Interviewer: A tyrosine on a strand of lymphotoxin-alpha, from the wallaby Notamacropus eugenii, has several residues of our antibody Fv gathered around its ring.

The target sequence is: APNPDNSHSSSPAPPQTAQHLSQKSLKRETLKPAAHLVGDPSVQDSIHWRANTDHAFLRHGFSLSNNSLLVPTSGLYFVYSQVVFSGASCSEITPTLLYLSHEVLLFSSKYQVHVPLLSAQKSVCSGTQGPWMRSVYQGAVFLLTQGDRLSTYTDGVSHLLQSPSSVFFGAFAL

The starting heavy and light chains are: VH: QITLKESGPTLVKPTQTLTLTCTVSGFSLTNFRLHWIRQPPGKALEWLGVIFSNDRKSYNAAFMSRLTITKDNSKNQVVLTMNNMDPVDTATYYCARSQPVKYYFDYWGQGTLVTVSS VL: DIQMTQSPSSLSASVGDRVTITCKASQDVFNRLAWYQQKPGKAPKLLIYDATSLHTGVPDRFSGSGYGTDFTFTISSLQPEDIATYFCQQNFTFLATFGQGTKLEIK

Co-folded model of the target and the binder:
Amino acid sequence: APNPDNSHSSSPAPPQTAQHLSQKSLKRETLKPAAHLVGDPSVQDSIHWRANTDHAFLRHGFSLSNNSLLVPTSGLYFVYSQVVFSGASCSEITPTLLYLSHEVLLFSSKYQVHVPLLSAQKSVCSGTQGPWMRSVYQGAVFLLTQGDRLSTYTDGVSHLLQSPSSVFFGAFAL
Amino acid sequence: QITLKESGPTLVKPTQTLTLTCTVSGFSLTNFRLHWIRQPPGKALEWLGVIFSNDRKSYNAAFMSRLTITKDNSKNQVVLTMNNMDPVDTATYYCARSQPVKYYFDYWGQGTLVTVSS
Amino acid sequence: DIQMTQSPSSLSASVGDRVTITCKASQDVFNRLAWYQQKPGKAPKLLIYDATSLHTGVPDRFSGSGYGTDFTFTISSLQPEDIATYFCQQNFTFLATFGQGTKLEIK
Repeated sequence: APNPDNSHSSSPAPPQTAQHLSQKSLKRETLKPAAHLVGDPSVQDSIHWRANTDHAFLRHGFSLSNNSLLVPTSGLYFVYSQVVFSGASCSEITPTLLYLSHEVLLFSSKYQVHVPLLSAQKSVCSGTQGPWMRSVYQGAVFLLTQGDRLSTYTDGVSHLLQSPSSVFFGAFAL
Repeated sequence: QITLKESGPTLVKPTQTLTLTCTVSGFSLTNFRLHWIRQPPGKALEWLGVIFSNDRKSYNAAFMSRLTITKDNSKNQVVLTMNNMDPVDTATYYCARSQPVKYYFDYWGQGTLVTVSS
Repeated sequence: DIQMTQSPSSLSASVGDRVTITCKASQDVFNRLAWYQQKPGKAPKLLIYDATSLHTGVPDRFSGSGYGTDFTFTISSLQPEDIATYFCQQNFTFLATFGQGTKLEIK
């Protein structure tokens, strides 16, 4: 295993050396990558993910570029995202189904292709005339490789309720 | 009735730019994804790329340096532009649609043969 | 890229015969496989999605089975109008890849 042991633990000798190794091992164990992003409400034609605002953050190696989270180390990750859609009412002139969707996508560093990891679709306006709201939360565990990228794609962005508590996207190592 | 129809030139000279238009009816481009797929003579179909309902694009890496897909929702049209055509690009070009989050193609155009030769 | 290999490349059968076509993926695509029918000079037509689900309006003599890398398409009783090329497509990744097709002819 990559962290097979701190094989110097058997020596009763210098307490400071043993204490340093124990603290280093605990720091390594607690420094797991984590990210939580929120949507930027000033961007209207897509979801633009932000860190470093509200409760959003990037920790322990995650980075955000090209609207994607770059996976810093291989391993198991919990990956999640939520969006909330709403509308005032369905059109009476041309009542047609409106398809809304939100996906979390993996760009595989190994295969250089996108793979949908989480996908959800909602339909509205199948004859209902009143205001409507649809919440979509998805999350699951995935084995990811260093250099993979996580991103999202959304159909129906004009219907999003843009707030940090409604529109978010993240992942953390297990 | 859901229909898709490809239109554009059938003969293109090497190095020229191909422009094909897919005209759709019976559905809205704001609700569906539109793909371009081609079939060289005697070979398997090749996926070229997709334009999503919100105008985002994803391209096959083999073609992305010379491929552009755009659309005009008000004209019900999706446009494929492919630069620097070569005789190996001779193929029948199709447009096809998919529902959101579905990556199979439930309706296709009839296709248009594009020959690249001098 | 995920390569899709069909066999056979061509097939002759009599009306009423059971016809089987196979498709093999170079890596696991789970159930993300579709089958299409294409008659000469016509647009491809979706028959089966998610390996086993019939598309709306497709006769029930058509069926699909398989999971992972090995998939089978079956026509239970061949009809004269079934003359076509049949091909599979994986959609596990955005980069859709297709089998080379199987040309089906009536004896």

What surrounds that tyrosine?

Designer: It is target Y153, numbering sequentially along each chain shown, as we also do for the antibody. The same site holds the target's acidic E103 and D155, and a strand running through V113, H114, V115 and P116. Every structure here, and every verdict on whether binding improves, weakens or holds, is computed rather than measured.

Interviewer: What happens with light T93->A?

Designer: This CDR-L3 threonine rests against target V113 and V115. With alanine, predicted affinity falls, so the starting design stays. No reliable bound arrangement emerges, and I can only suggest that alanine is too small to keep those contacts.

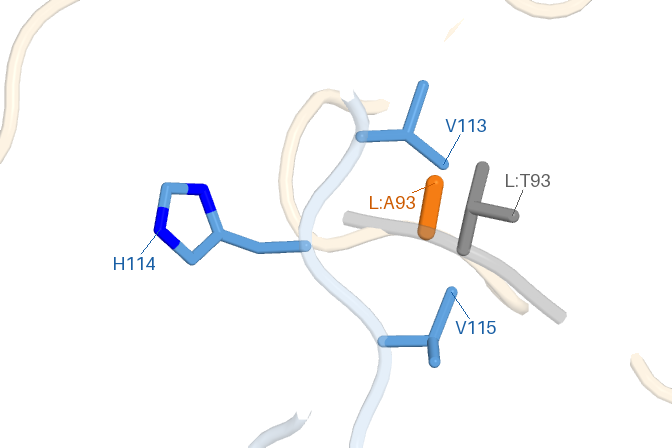
Light T93->A beside target V113, H114 and V115, with the old side chain gray, the new one orange and target residues blue. Dashes in these pictures mark polar contacts in a single prediction; the discussion ignores those that don't recur across predictions.

Interviewer: And heavy S58->D?

Designer: The serine, in CDR-H2, has no consistent contact with the target. The design ranks far higher and becomes the best design so far. Aspartate forms a hydrogen bond with target H114. A carboxylate reaches farther than a serine hydroxyl and readily accepts a hydrogen bond from histidine, which may explain part of the gain.

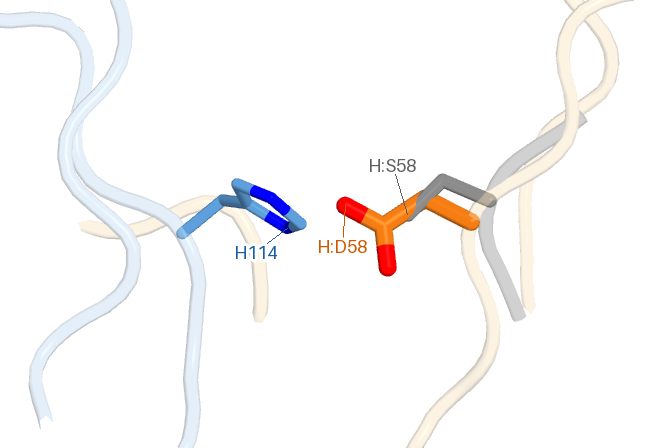
Heavy S58->D with target H114.

Interviewer: With heavy D58 in place, what does light F94->T do?

Designer: This CDR-L3 phenylalanine lies against target L105, H114 and P116, and its backbone hydrogen-bonds to that of H114. Predicted affinity is about the same, so phenylalanine stays. Threonine keeps the backbone bond and the contacts with H114 and P116, but not L105. Elsewhere, heavy D58 loses its hydrogen bond, while heavy F32 and P100 gain contact with target Y99. These shifts may offset one another, and the ring appears dispensable.

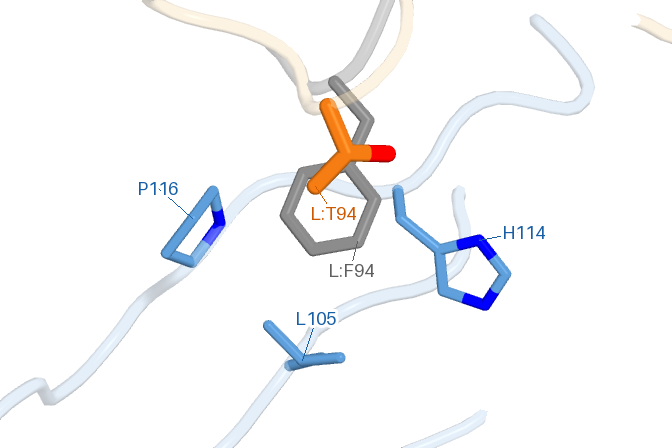
Light F94->T with target L105, H114 and P116.

Interviewer: What about light F92->V, in the same loop?

Designer: The phenylalanine leans on target V115. The ranking hardly moves, and the substitution is not kept. Valine only grazes target V115 and P116, which suggests that the ring's contact contributes little.

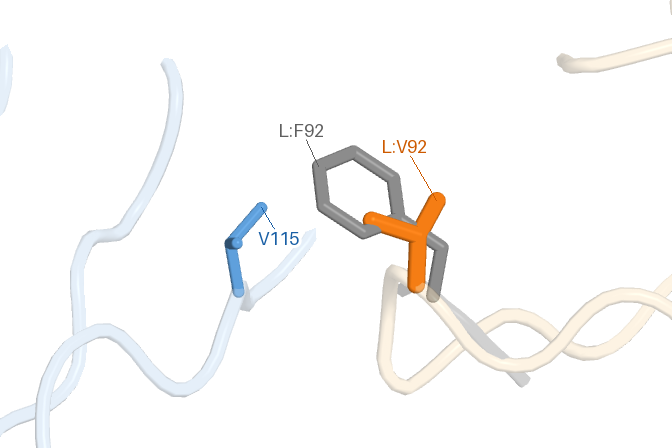
Light F92->V with target V115.

Interviewer: How does heavy R33->N fare?

Designer: This CDR-H1 arginine forms salt bridges with target E103 and D155 and lies against Y153. Predicted affinity falls sharply, so arginine stays. Asparagine makes no lasting contact, and the antibody sits differently on the target. A short, neutral side chain cannot bridge those acids, so the arginine probably helps fix the orientation of the whole Fv.

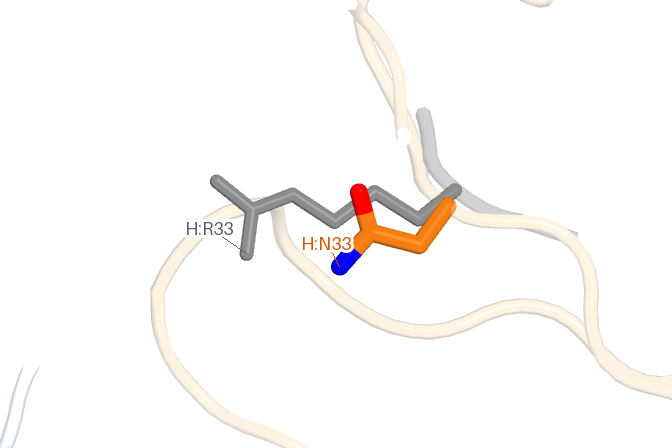
Heavy R33->N, with the old binder laid onto the new pose and no target residue near enough to draw.

Interviewer: What comes of light T93->F?

Designer: Again we start from threonine against target V113 and V115. This design ranks far lower and is dropped. Phenylalanine touches both valines and adds target Y111, but other contacts go: the backbone hydrogen bond from heavy N54 to target Y153, the bond from heavy D58 to target H114, and the contact of light F94 with target P116. The ring may push its neighbors out of place. Given the alanine result, this position seems to suit something of threonine's size.

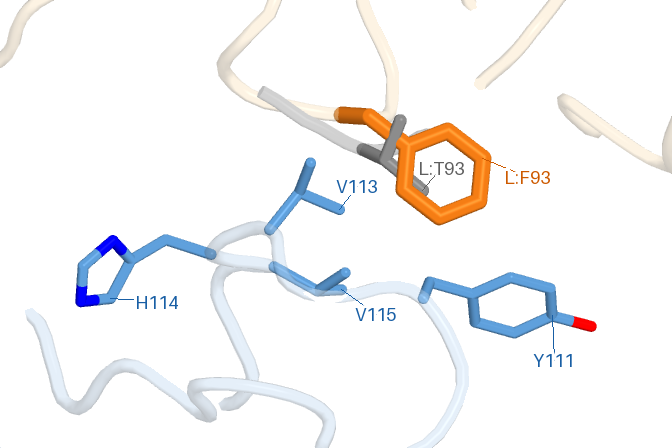
Light T93->F with target Y111, V113, H114 and V115.

Interviewer: Turning to CDR-H3, what about heavy V101->T?

Designer: The valine sits against target E103, S119 and Q121. Predicted affinity rises, making this the best design so far. Threonine still touches E103 and S119, and no new hydrogen bond appears, so the contacts don't explain the gain. A hydroxyl in place of a methyl is compatible with these polar neighbors, though that need not be an advantage in every setting.

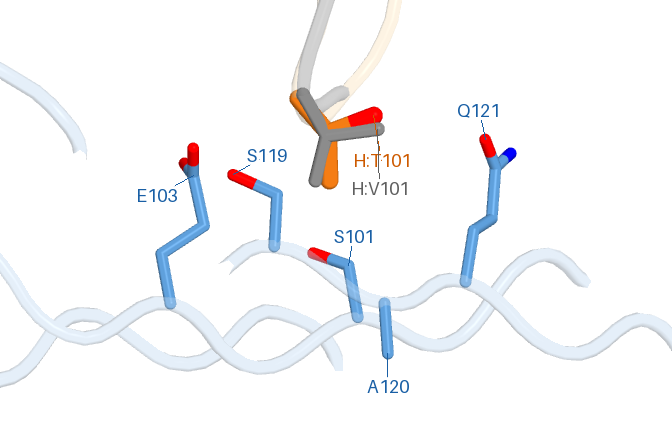
Heavy V101->T with target S101, E103, S119, A120 and Q121.

Interviewer: What is predicted for heavy R56->F + light F94->L?

Designer: At this stage heavy R56, in CDR-H2, hydrogen-bonds to target H114 and rests on Y153. Light F94 touches target L105, H114 and P116 and has its backbone bond to H114. The design ranks higher, and both substitutions join heavy D58 and T101 in the best design so far.

Heavy F56 lies against target H114 and Y153, while light L94 keeps the backbone bond and touches target H114 and P116. Heavy D58 now also presses against that histidine, although heavy S53 loses a hydrogen bond to target Y153 and light T93 loses contact with target V115. An aromatic ring may suit the neighboring histidine and tyrosine, but the substitutions arrive together, so neither can take the credit.

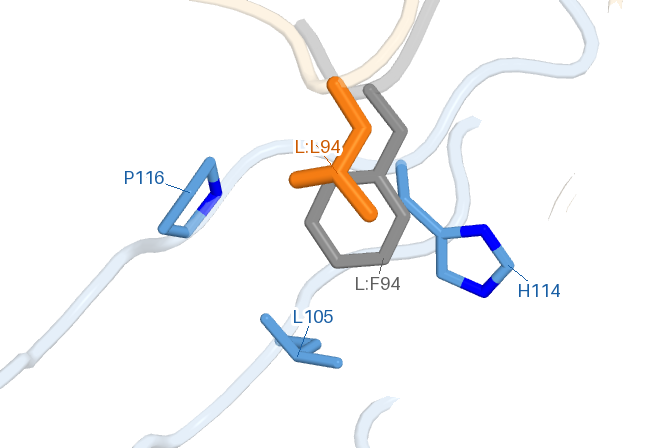
Light F94->L with target L105, H114 and P116.

Interviewer: From there, what does light F92->Y do?

Designer: The phenylalanine still touches target V115. Predicted affinity holds roughly level, and phenylalanine is retained. Tyrosine makes the same contact, and its added hydroxyl apparently finds no partner.

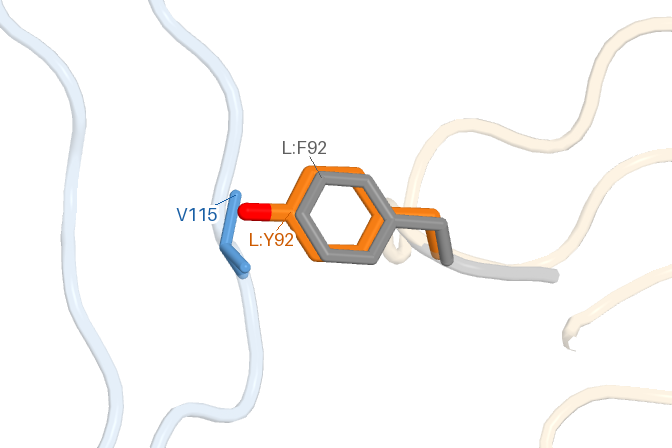
Light F92->Y with target V115.

Interviewer: And heavy Q99->E?

Designer: This CDR-H3 glutamine has no regular partner on the target. The design ranks about the same and is not carried forward. Glutamate just brushes target Q121, so the added charge is probably too peripheral to matter.

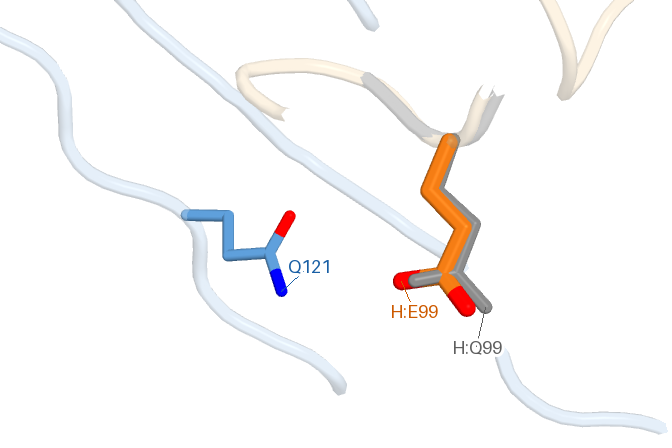
Heavy Q99->E with target Q121.

Interviewer: How about heavy F52->L + heavy P100->G?

Designer: Heavy F52, in CDR-H2, rests against target Y153, and heavy P100, in CDR-H3, against target D155. Predicted affinity falls steeply, so neither substitution is kept. Leucine still reaches Y153, while glycine only skims target S101, E103, Q121 and D155. Heavy Q99 gains contact with target Y99 and heavy T101 a backbone hydrogen bond to target Q121, but heavy N54 loses its backbone bond to target Y153. Losing the aromatic ring could be responsible, as could loosening the loop by trading rigid proline for flexible glycine. This design cannot separate them.

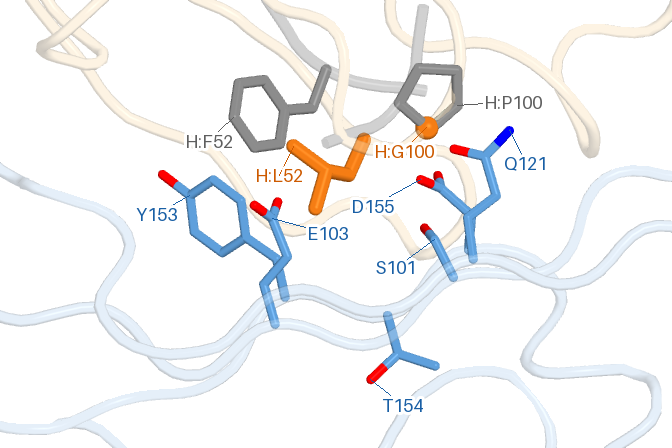
Heavy F52->L + heavy P100->G with target S101, E103, Q121, Y153, T154 and D155.

Interviewer: What happens with heavy F56->T + light F92->G?

Designer: Heavy F56 contacts target H114 and Y153, and light F92 contacts target V115. The design ranks far lower, and both rings stay. Threonine scarcely reaches Y153, and glycine makes only glancing contact with target V115 and P116. Heavy N54 again loses its backbone bond, though heavy S53 regains a hydrogen bond to target Y153 and heavy F32 meets target Y99. Lost nonpolar contact is a likely cause. Valine's earlier result at light 92 makes heavy 56 a suspect, but glycine is a more drastic change, so either could be to blame.

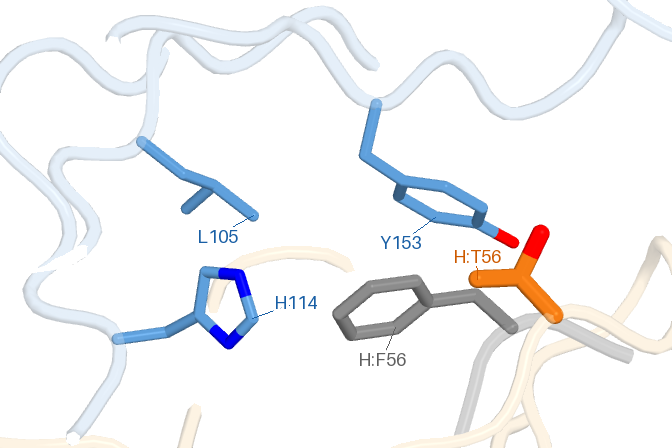
Heavy F56->T with target L105, H114 and Y153.

Interviewer: What does heavy F52->M do by itself?

Designer: It replaces the ring beside target Y153. Predicted affinity falls, so phenylalanine remains. Methionine also touches Y153, and heavy S53 even gains a hydrogen bond to it, so the contacts alone don't account for the drop. I infer that a flat ring fits this tyrosine better than a flexible chain, which is consistent with the design containing leucine here.

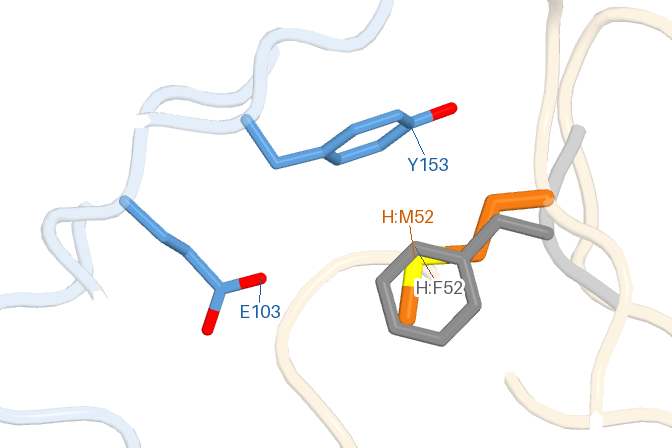
Heavy F52->M with target E103 and Y153.

Interviewer: And next door, heavy S53->L?

Designer: The serine has a backbone hydrogen bond to target Y153 and also hydrogen-bonds to D155. The ranking is essentially unchanged, and serine stays. Leucine preserves the backbone bond and lies against D155, while heavy R33 loses its contact with target Y153. The backbone may matter more here than the side chain.

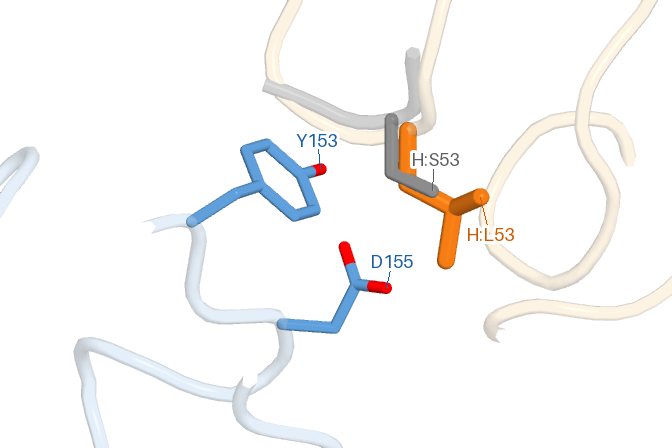
Heavy S53->L with target Y153 and D155.

Interviewer: What about heavy N54->S?

Designer: This CDR-H2 asparagine rests on target Y153, bonds to it through its own backbone, and hydrogen-bonds to the backbone of target T154. Predicted affinity stays about level, and the substitution is not adopted. Serine keeps only the backbone bond to Y153, and heavy Y103 no longer presses against target E103. The asparagine's extra contacts seem to add little.

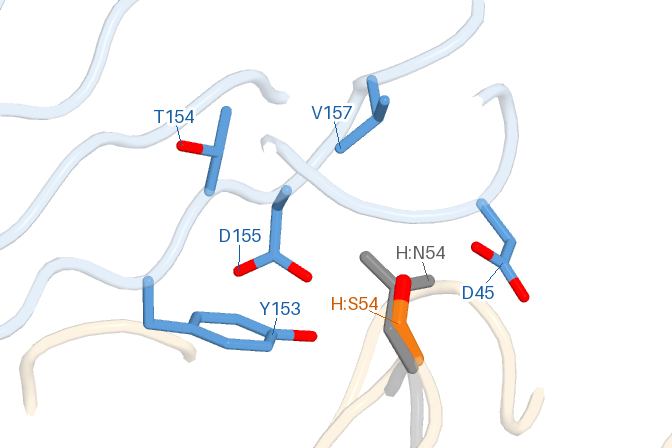
Heavy N54->S with target D45, Y153, T154, D155 and V157.

Interviewer: What follows from heavy T101->V, which restores the starting residue?

Designer: The threonine touches target E103 and S119. The design ranks about the same, so threonine stays. Valine keeps both contacts and recovers target Q121. Since the opposite substitution ranks higher earlier, threonine's advantage may depend on the surrounding sequence or reflect variability in the predictions. The contacts don't settle it.

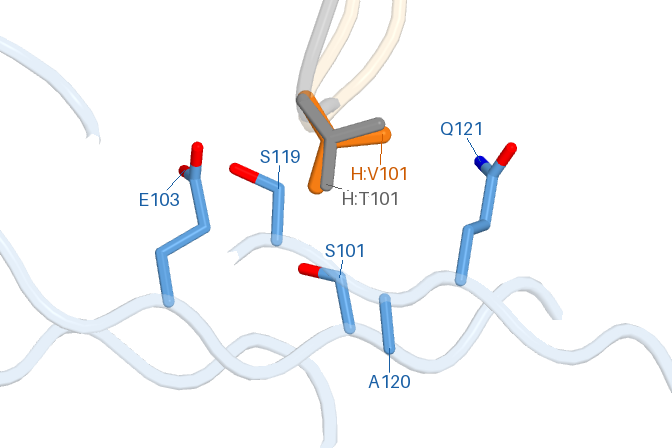
Heavy T101->V with target S101, E103, S119, A120 and Q121.

Interviewer: Which design is best overall?

Designer: The one carrying heavy R56->F + heavy S58->D + heavy V101->T + light F94->L. It ranks far higher than the start, and its interface is predicted with confidence.

Its sequences are: VH: QITLKESGPTLVKPTQTLTLTCTVSGFSLTNFRLHWIRQPPGKALEWLGVIFSNDFKDYNAAFMSRLTITKDNSKNQVVLTMNNMDPVDTATYYCARSQPTKYYFDYWGQGTLVTVSS VL: DIQMTQSPSSLSASVGDRVTITCKASQDVFNRLAWYQQKPGKAPKLLIYDATSLHTGVPDRFSGSGYGTDFTFTISSLQPEDIATYFCQQNFTLLATFGQGTKLEIK

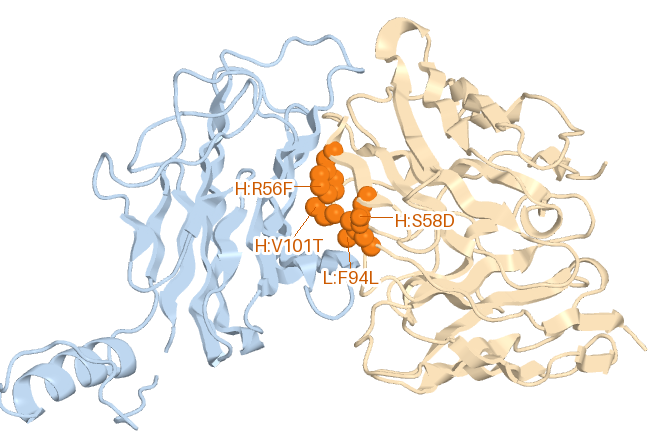
The whole final complex, with the target pale blue, the binder pale orange and side chains that differ from the start as orange spheres.

Interviewer: So what does this target want from a binder?

Designer: The predictions favor an arginine at heavy 33 to bridge target E103 and D155, an aromatic ring at heavy 52 against target Y153, and an aspartate at heavy 58 beside target H114. They also appear to favor a ring at heavy 56 touching both Y153 and H114, though that evidence comes only from paired substitutions. Heavy Y103 contacts target E103 and P116, but no substitution tests its importance.

Heavy 53, heavy 54 and light 94 supply backbone hydrogen bonds and tolerate the side chains tried. Heavy 101 accepts a small branched residue, threonine or valine, and light 92 accepts phenylalanine, tyrosine or valine near target V115.

The predictions argue against a short neutral residue at heavy 33, and against either shrinking light T93 to alanine or enlarging it to phenylalanine. They also disfavor the pairs that remove a CDR-H2 ring while putting glycine in another contacting loop. A new contact does not ensure higher predicted affinity, so weigh it against what the rest of the interface loses.